# Fitting a minibinder to an aromatic patch with an acidic rim

This site on a DUF3630 family protein from Aeromonas poses a mixed chemical problem. Tryptophan and phenylalanine rings lie beside a run of carboxylates, with basic side chains nearby, so a binder has to cover nonpolar surface without leaving buried charges unpartnered. We start from a helical minibinder of 85 residues.

Target: MDEASGTLLLAHHNLDWDNFPALAAGLLDEWELELLLQDSGADRHSWQLGFEGTRIWLHFEHYSGCWLSADDEEGRATLRWLSQRYKD

Starting binder: SLREELKKLSKFLREYSLSLPKEKRDVIWYVVKYIRLVLKGGEKAEEKAEEAKYKVRFLKKKMDISFITLINISIDKIKYYKLLN

A model of the two together, with the target as the first chain:
Amino acid sequence: MDEASGTLLLAHHNLDWDNFPALAAGLLDEWELELLLQDSGADRHSWQLGFEGTRIWLHFEHYSGCWLSADDEEGRATLRWLSQRYKD
Amino acid sequence: SLREELKKLSKFLREYSLSLPKEKRDVIWYVVKYIRLVLKGGEKAEEKAEEAKYKVRFLKKKMDISFITLINISIDKIKYYKLLN
């Protein structure tokens, strides 16, 4: 996790715009995350997710890949905890 | 409120787990999952909650008494919430 930017990169083989929704849905189900908002463009997805009242973002961009981000300290704490499970 | 107490417990356990070895982090992951599913409610969530509780019981057996005591206290708080709701 990058603490300076508040981001957690997700490494997924063969991830693209078309298969991102299925991968994202799997993560939401495994981690019991709530889907609050979906916003998609031609080459990107941005999903706002809920975790115990805290909001985080799941992003996909073709050239940047896939990552989670947080705008506040509660969100960053959530990403910190999720990163422990994701790396394992 | 009891709901808010469970949310505080979840946050405490998540923060505490960051300093622990993997085996203990795995136990706490399922305790936190159990809390979140009980607070969510519903038939599907209840089924998943029972699975998480089972995982906790299985995984904690190899741990030290101090850790098992914390886990048992946490589980008892969750069960109390379920009983009242």

The structures here are computational predictions, and every outcome is calculated from the modelled interface, not measured. All mutations are in the binder, and each design is compared with the working design, the best one so far.

## Design 1

Arg14→Tyr, Ser17→Val, Arg36→Lys and Lys48→Tyr come together. Both arginines pair with target Glu52, Ser17 hydrogen-bonds to target Trp81, and Lys48 pairs with target Asp29 and Glu32. This form is predicted to grip the target far less tightly. It has no dependable pose, but losing positive charge opposite the acidic rim is a plausible cause.

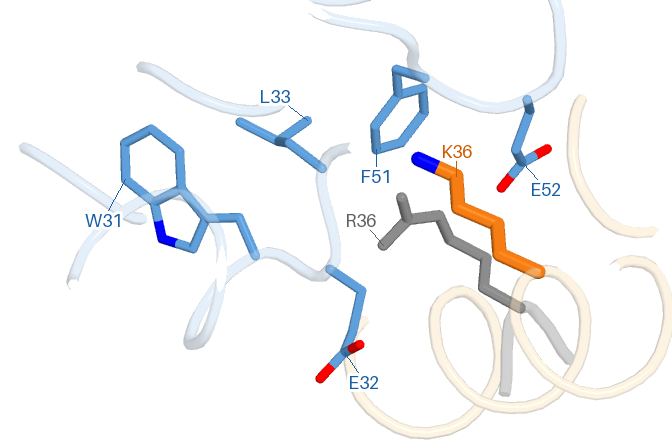
Arg36→Lys laid onto the earlier pose, with the old side chain gray, the new one orange, and target residues including Trp31, Glu32 and Glu52 blue. Only one of the repeated predictions is pictured each time, with dashes for its possible hydrogen bonds; the text goes by what most predictions agree on, which may be fewer bonds.

## Design 2

Ser10→Asn and Arg14→Lys alter a hydrogen bond and a salt bridge, both to target Glu52. Through these mutations, predicted affinity falls. The new contacts are uncertain. Since charge is conserved, I suspect side-chain geometry, at either position.

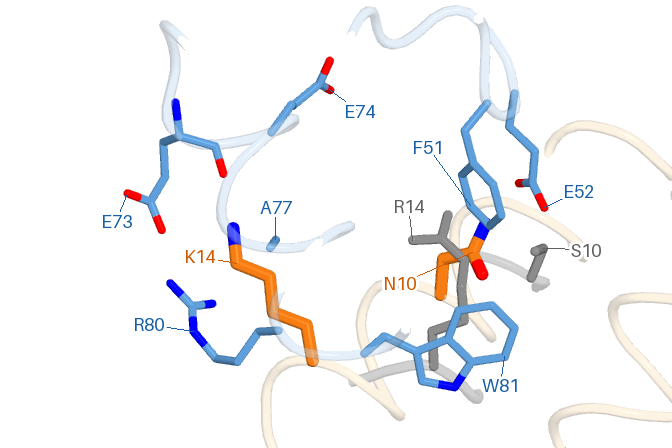
Arg14→Lys and Ser10→Asn overlaid on the earlier pose, near target Phe51, Glu52 and Trp81.

## Design 3

Trp29→Met replaces a ring lying against target Trp31, Trp81, Leu82 and Arg85. Arg36→Tyr replaces a guanidinium that pairs with target Glu52 and hydrogen-bonds to the target backbone at Trp31 and Glu32. Considered together, they greatly worsen computed binding. No reliable pose emerges, though tyrosine seems unlikely to reproduce the arginine's network.

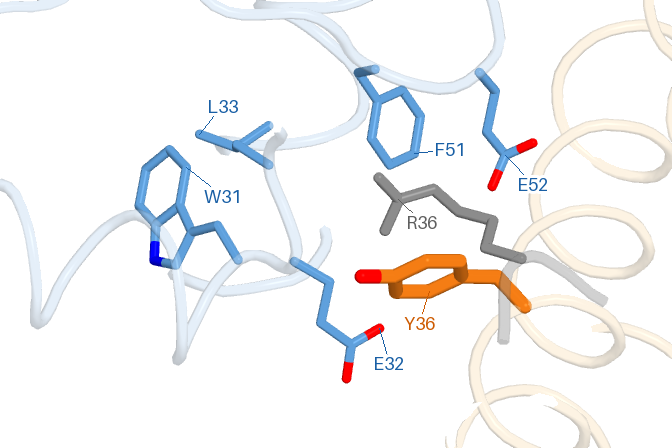
Arg36→Tyr with target Trp31, Glu32, Phe51 and Glu52.

## Design 4

Lys22→Trp and Arg25→Asn change neighbors of target Asp88, while Trp29→Phe and Val32→Tyr change residues resting on target Trp81. The prediction is for much weaker binding than the working design's. Tyrosine may crowd the space valine occupies, but without a trustworthy pose that is a guess.

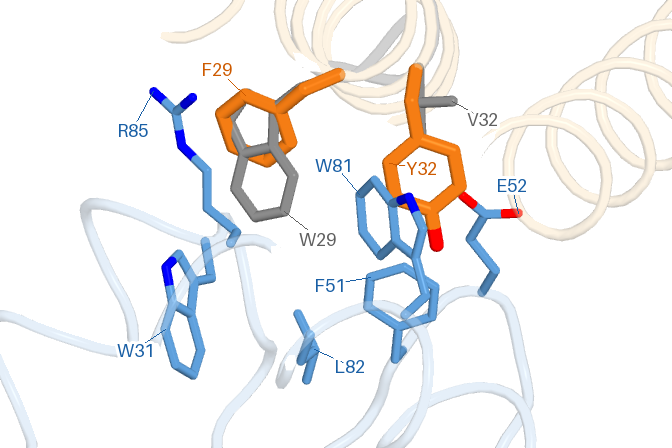
Trp29→Phe and Val32→Tyr overlaid on the earlier pose, near target Trp31, Trp81 and Arg85.

## Design 5

Arg14→Tyr and Leu18→Asn both sit on the first helix, over target Trp81. Arg14 also reaches target Phe51 and Glu52, and Leu18 meets target Gln84. The variant is predicted to bind far worse, and cannot be placed reliably. Giving up a salt bridge and nonpolar cover together could explain this.

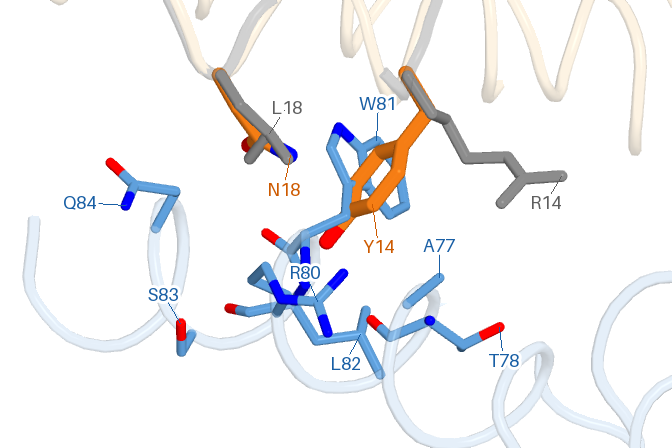
Arg14→Tyr and Leu18→Asn overlaid on the earlier pose, near target Arg80, Trp81 and Gln84.

## Design 6

Leu18→Phe, Trp29→Arg and Val32→Ile rework the packing around target Trp81, and Lys48→Glu reverses the charge facing target Asp29 and Glu32. Against the working design, this is predicted to be a far poorer binder. Its pose is unresolved. Both an arginine in the nonpolar cluster and a glutamate among acids could be costly.

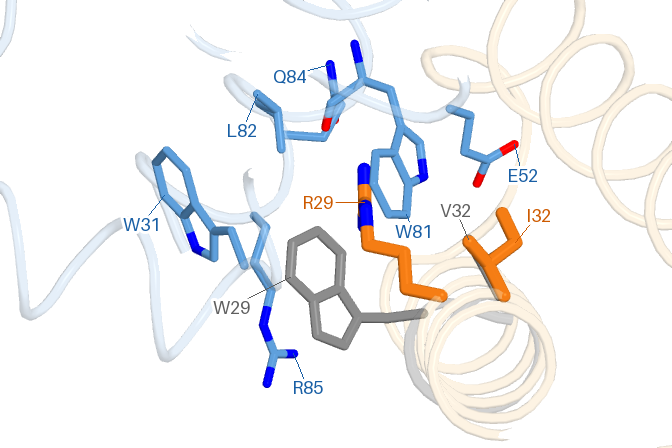
Trp29→Arg and Val32→Ile overlaid on the earlier pose, near target Trp31, Trp81 and Arg85.

## Design 7

Ser17→Phe, Trp29→Tyr and Val32→Tyr all replace partners of target Trp81, and Leu37→Thr shortens a side chain leaning on target Glu32. This form is expected to grip much less tightly. No clear placement results, perhaps because rings at binder positions 17 and 32 are too bulky.

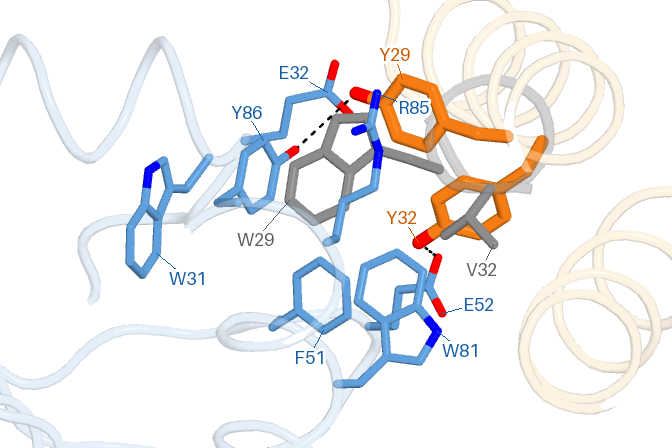
Trp29→Tyr and Val32→Tyr with target Trp31, Phe51, Trp81 and Arg85.

## Design 8

Arg14→Lys and Arg36→Lys change partners of target Glu52, Trp29→Lys removes the ring against target Trp31 and Trp81, and Tyr80→Leu alters a residue with no steady target contact. With these changes, predicted affinity falls steeply and the pose is uncertain. Positive charge alone seems no substitute for ring packing and arginine's hydrogen bonds.

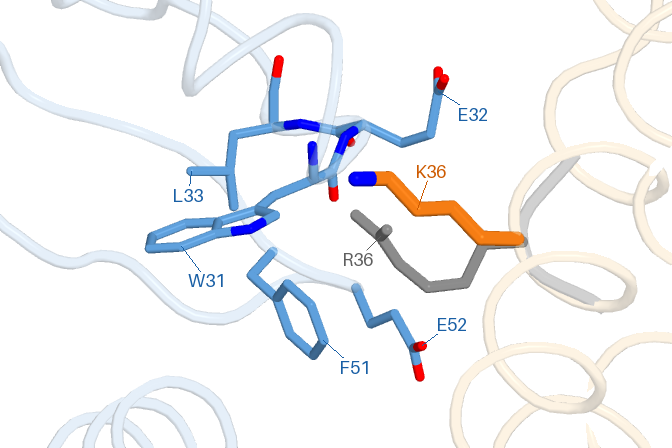
Arg36→Lys overlaid on the earlier pose, near target Trp31, Glu32 and Glu52.

## Design 9

Consider Asp26→Ala, at a salt bridge to target Arg85, with Val32→Thr, at a contact with target Trp81. The pair worsens computed binding, leaving no credible pose. The missing carboxylate may be responsible, or threonine, which has valine's shape but would bring a hydroxyl to a nonpolar contact.

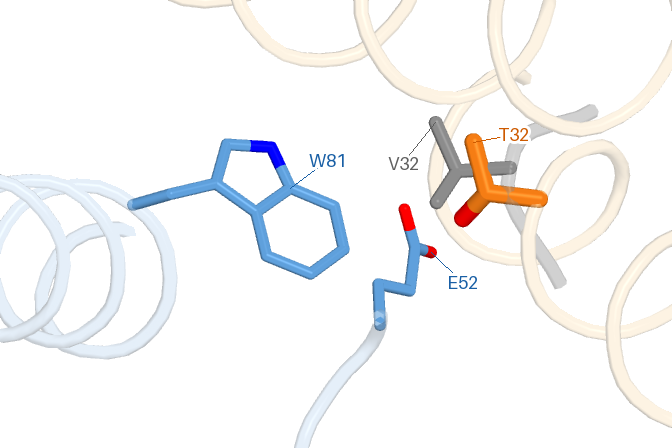
Val32→Thr with target Glu52 and Trp81.

## Design 10

Asp26→Gln and Lys40→Leu neutralize residues paired with target Arg85 and Glu32, respectively. The predicted verdict is weakened binding relative to the working design. The new contacts are undefined, but the result suggests that at least one of these salt bridges contributes.

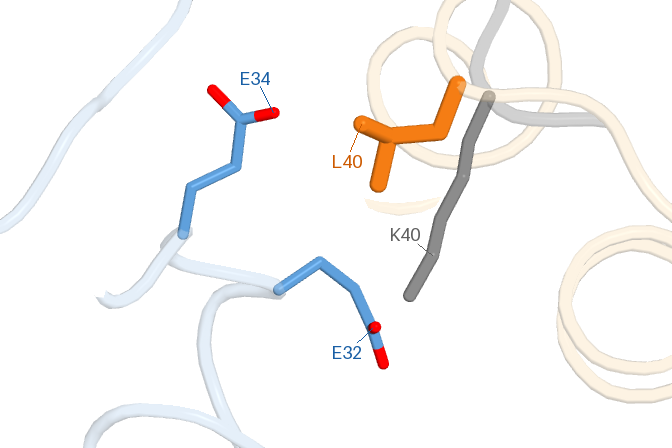
Lys40→Leu with target Glu32 and Glu34.

## Design 11

Arg14→Met and Arg36→Phe replace the cations at target Glu52, while Lys40→Arg and Lys48→Asn change those at target Glu32. The variant binds far worse in the prediction and finds no convincing pose. Probably too little positive charge remains opposite the target's carboxylates.

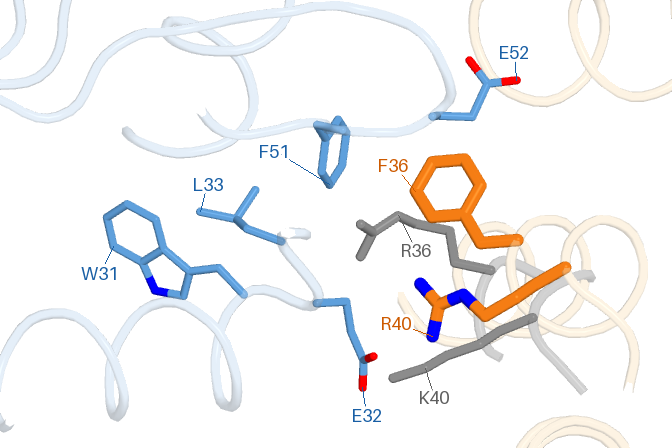
Arg36→Phe and Lys40→Arg with target Glu32, Phe51 and Glu52.

## Design 12

Arg14→Lys, Leu18→Phe and Trp29→Phe change residues surrounding target Trp81, and Glu15→Asp shortens one with no steady target contact. Against the working design, this is predicted to be a better binder, and all four mutations carry forward.

Lys14 keeps the salt bridge to target Glu52 and still touches Trp81. Phe18 lies against target Arg80 and Gln84, and Phe29 against target Glu30, Trp31 and Arg85. Binder Arg25 trades its bridge to target Asp88 for contact with Gln84 and a hydrogen bond to the Lys87 backbone, while binder Lys22 comes close to the like charge of target Arg85.

The phenyl rings may fit this surface better, though no mutation is isolated. Lys14 and Phe29 both appeared in weaker designs, so their effect probably depends on what accompanies them.

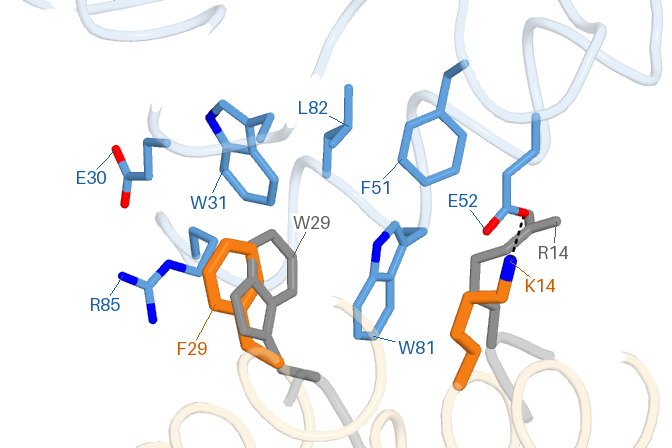
Trp29→Phe and Arg14→Lys with target Trp31, Glu52, Trp81 and Arg85.

## Design 13

Lys7→Glu reverses a charge with no steady target partner, and Ser10→Asn enlarges a residue that now only grazes target Glu52. This form is predicted to grip far less tightly, with no dependable pose. Ser10→Asn was also in design 2, which casts suspicion on it, but such faint contact does not explain the loss.

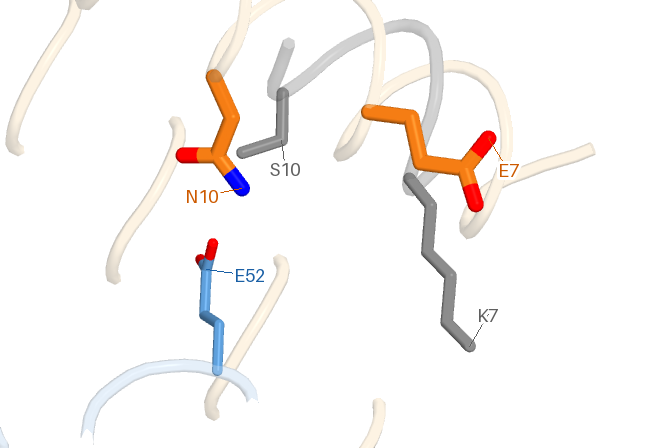
Ser10→Asn and Lys7→Glu overlaid on the earlier pose, with target Glu52.

## Design 14

Lys33→Glu and Arg36→Met replace side chains that hydrogen-bond to the target backbone, Lys33 at Asp29 and Glu30, and Arg36 at Trp31 and Glu32. Through this pair, computed affinity drops sharply. The pose is unresolved, but neither new side chain can donate those bonds, and the acidic rim probably repels the glutamate.

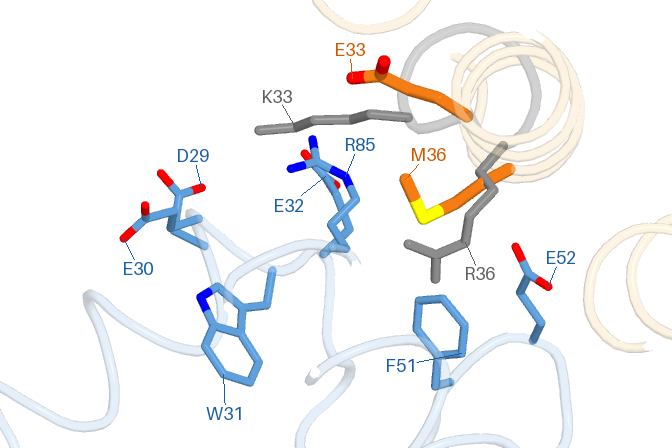
Arg36→Met and Lys33→Glu with target Asp29, Glu30, Trp31, Glu32 and Glu52.

## Design 15

Take Ser10→Tyr, at the fringe of target Glu52, with Asp26→Glu, which lengthens the partner of target Arg85. Together they make predicted binding much worse, and placement is unreliable. The ring may be too large, or the extra methylene may misalign the salt bridge.

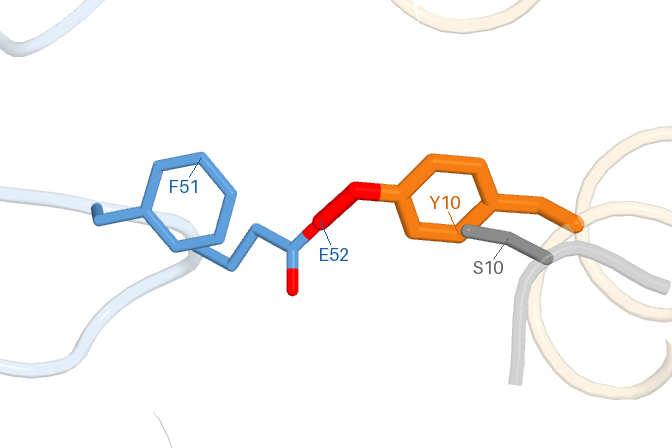
Ser10→Tyr with target Phe51 and Glu52.

## Design 16

Lys7→Glu is combined with Arg25→Ala. Lys7 has no steady target contact, whereas Arg25 rests on target Gln84 and hydrogen-bonds to the backbone of target Lys87. The prediction is greatly improved binding, and this becomes the working design.

Glu7 makes no steady contact either, and Ala25 only brushes target Gln84 and Lys87. However, binder Ser17 now hydrogen-bonds to target Gln84, and the binder backbone at Ser17 and Leu20 hydrogen-bonds to target Lys87. Binder Lys22 also no longer crowds target Arg85. Trimming the arginine plausibly lets this basic end of the target settle against the binder, although Glu7 may contribute too.

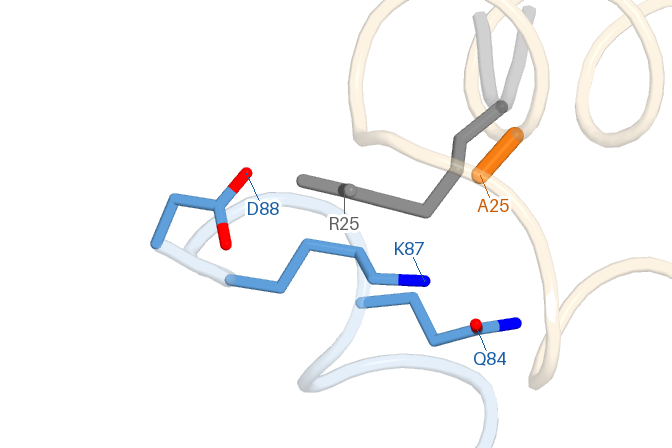
Arg25→Ala with target Gln84, Lys87 and Asp88.

## Design 17

Val27→Ile changes a residue without steady target contact, and Tyr30→Leu one that hydrogen-bonds to target Glu30. The variant is expected to bind far worse. There is no firm pose, but leucine's side chain cannot make that bond, which may be the reason.

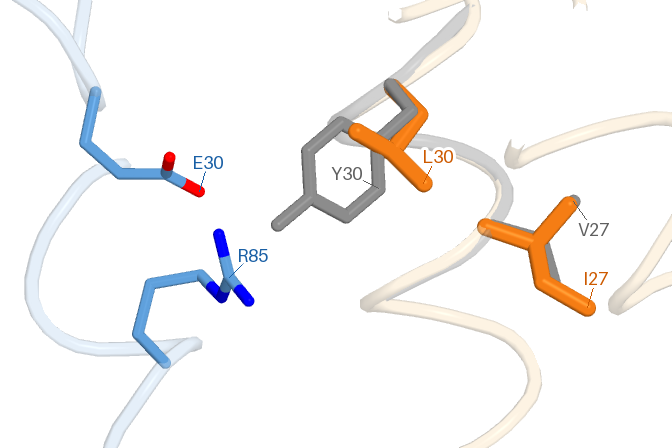
Tyr30→Leu and Val27→Ile overlaid on the earlier pose, with target Glu30 and Arg85.

## Design 18

Phe18→Leu removes the ring on target Arg80 and Gln84, and Tyr30→Leu the partner of target Glu30. Lys53→Glu and Ile65→Glu change residues lacking steady target contact. Against the working design, the predicted result is a far poorer binder with an uncertain pose. Tyr30→Leu is shared with design 17, making it a suspect, though it is not tested alone.

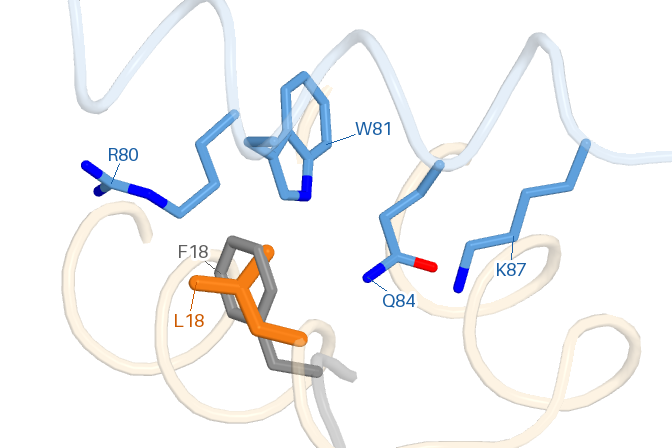
Phe18→Leu with target Arg80, Trp81, Gln84 and Lys87.

## Design 19

Ser10→Asp and Ile28→Met alter glancing contacts with target Glu52 and Trp81, respectively. Arg36→Trp replaces the link between target Glu52 and the target backbone, and Lys48→Arg the partner of target Asp29 and Glu32. This form is predicted to grip much less tightly and has no settled pose. Losing Arg36 is the likeliest cause, perhaps compounded by placing an aspartate near target Glu52.

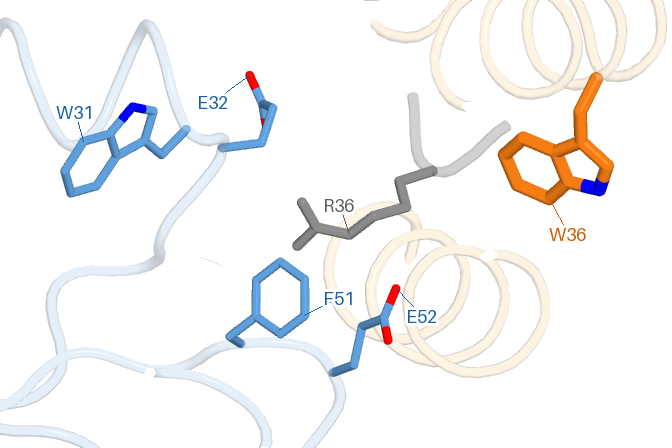
Arg36→Trp overlaid on the earlier pose, near target Trp31, Glu32, Phe51 and Glu52.

## What this target wants

Design 16 is the best overall, with a confidently modelled interface and far better predicted binding than the start. It carries Lys7→Glu, Arg14→Lys, Glu15→Asp, Leu18→Phe, Arg25→Ala and Trp29→Phe.

Final binder: SLREELEKLSKFLKDYSFSLPKEKADVIFYVVKYIRLVLKGGEKAEEKAEEAKYKVRFLKKKMDISFITLINISIDKIKYYKLLN

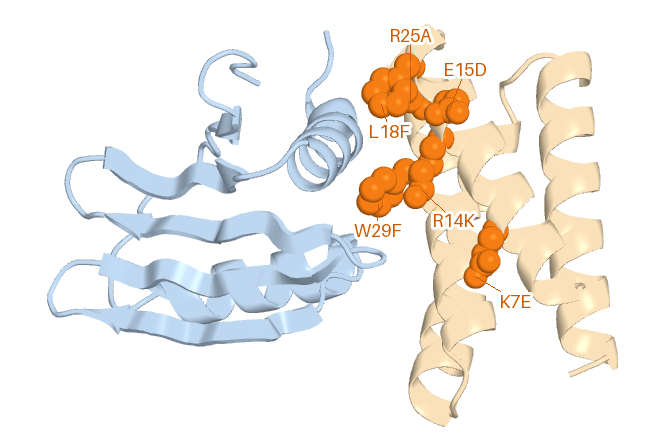
The final complex, with the target pale blue, the binder pale orange, and side chains that differ from the start as orange spheres.

The predictions favor a compact nonpolar center: binder Phe29 against target Trp31, Trp81 and Arg85, binder Val32 on target Trp81, and binder Phe18 across target Arg80 and Gln84.

Along the acidic rim they favor cations and hydrogen-bond donors. Binder Arg36 links target Glu52 to the target backbone, and every design replacing it, even with lysine, is predicted to bind far worse. Binder Lys14 also pairs with target Glu52, while binder Tyr30, Lys33, Lys40 and Lys48 engage the target stretch from Asp29 to Glu32.

At the target's basic end, they favor binder Asp26 opposite target Arg85 and a small residue at binder position 25, with the binder backbone free to meet target Lys87.

They disfavor tyrosine or threonine at binder position 32, a cation at 29, leucine at 30, replacing Ser10, and removing or reversing the positive charges that face the rim. Because every design combines mutations, each of these preferences remains an inference.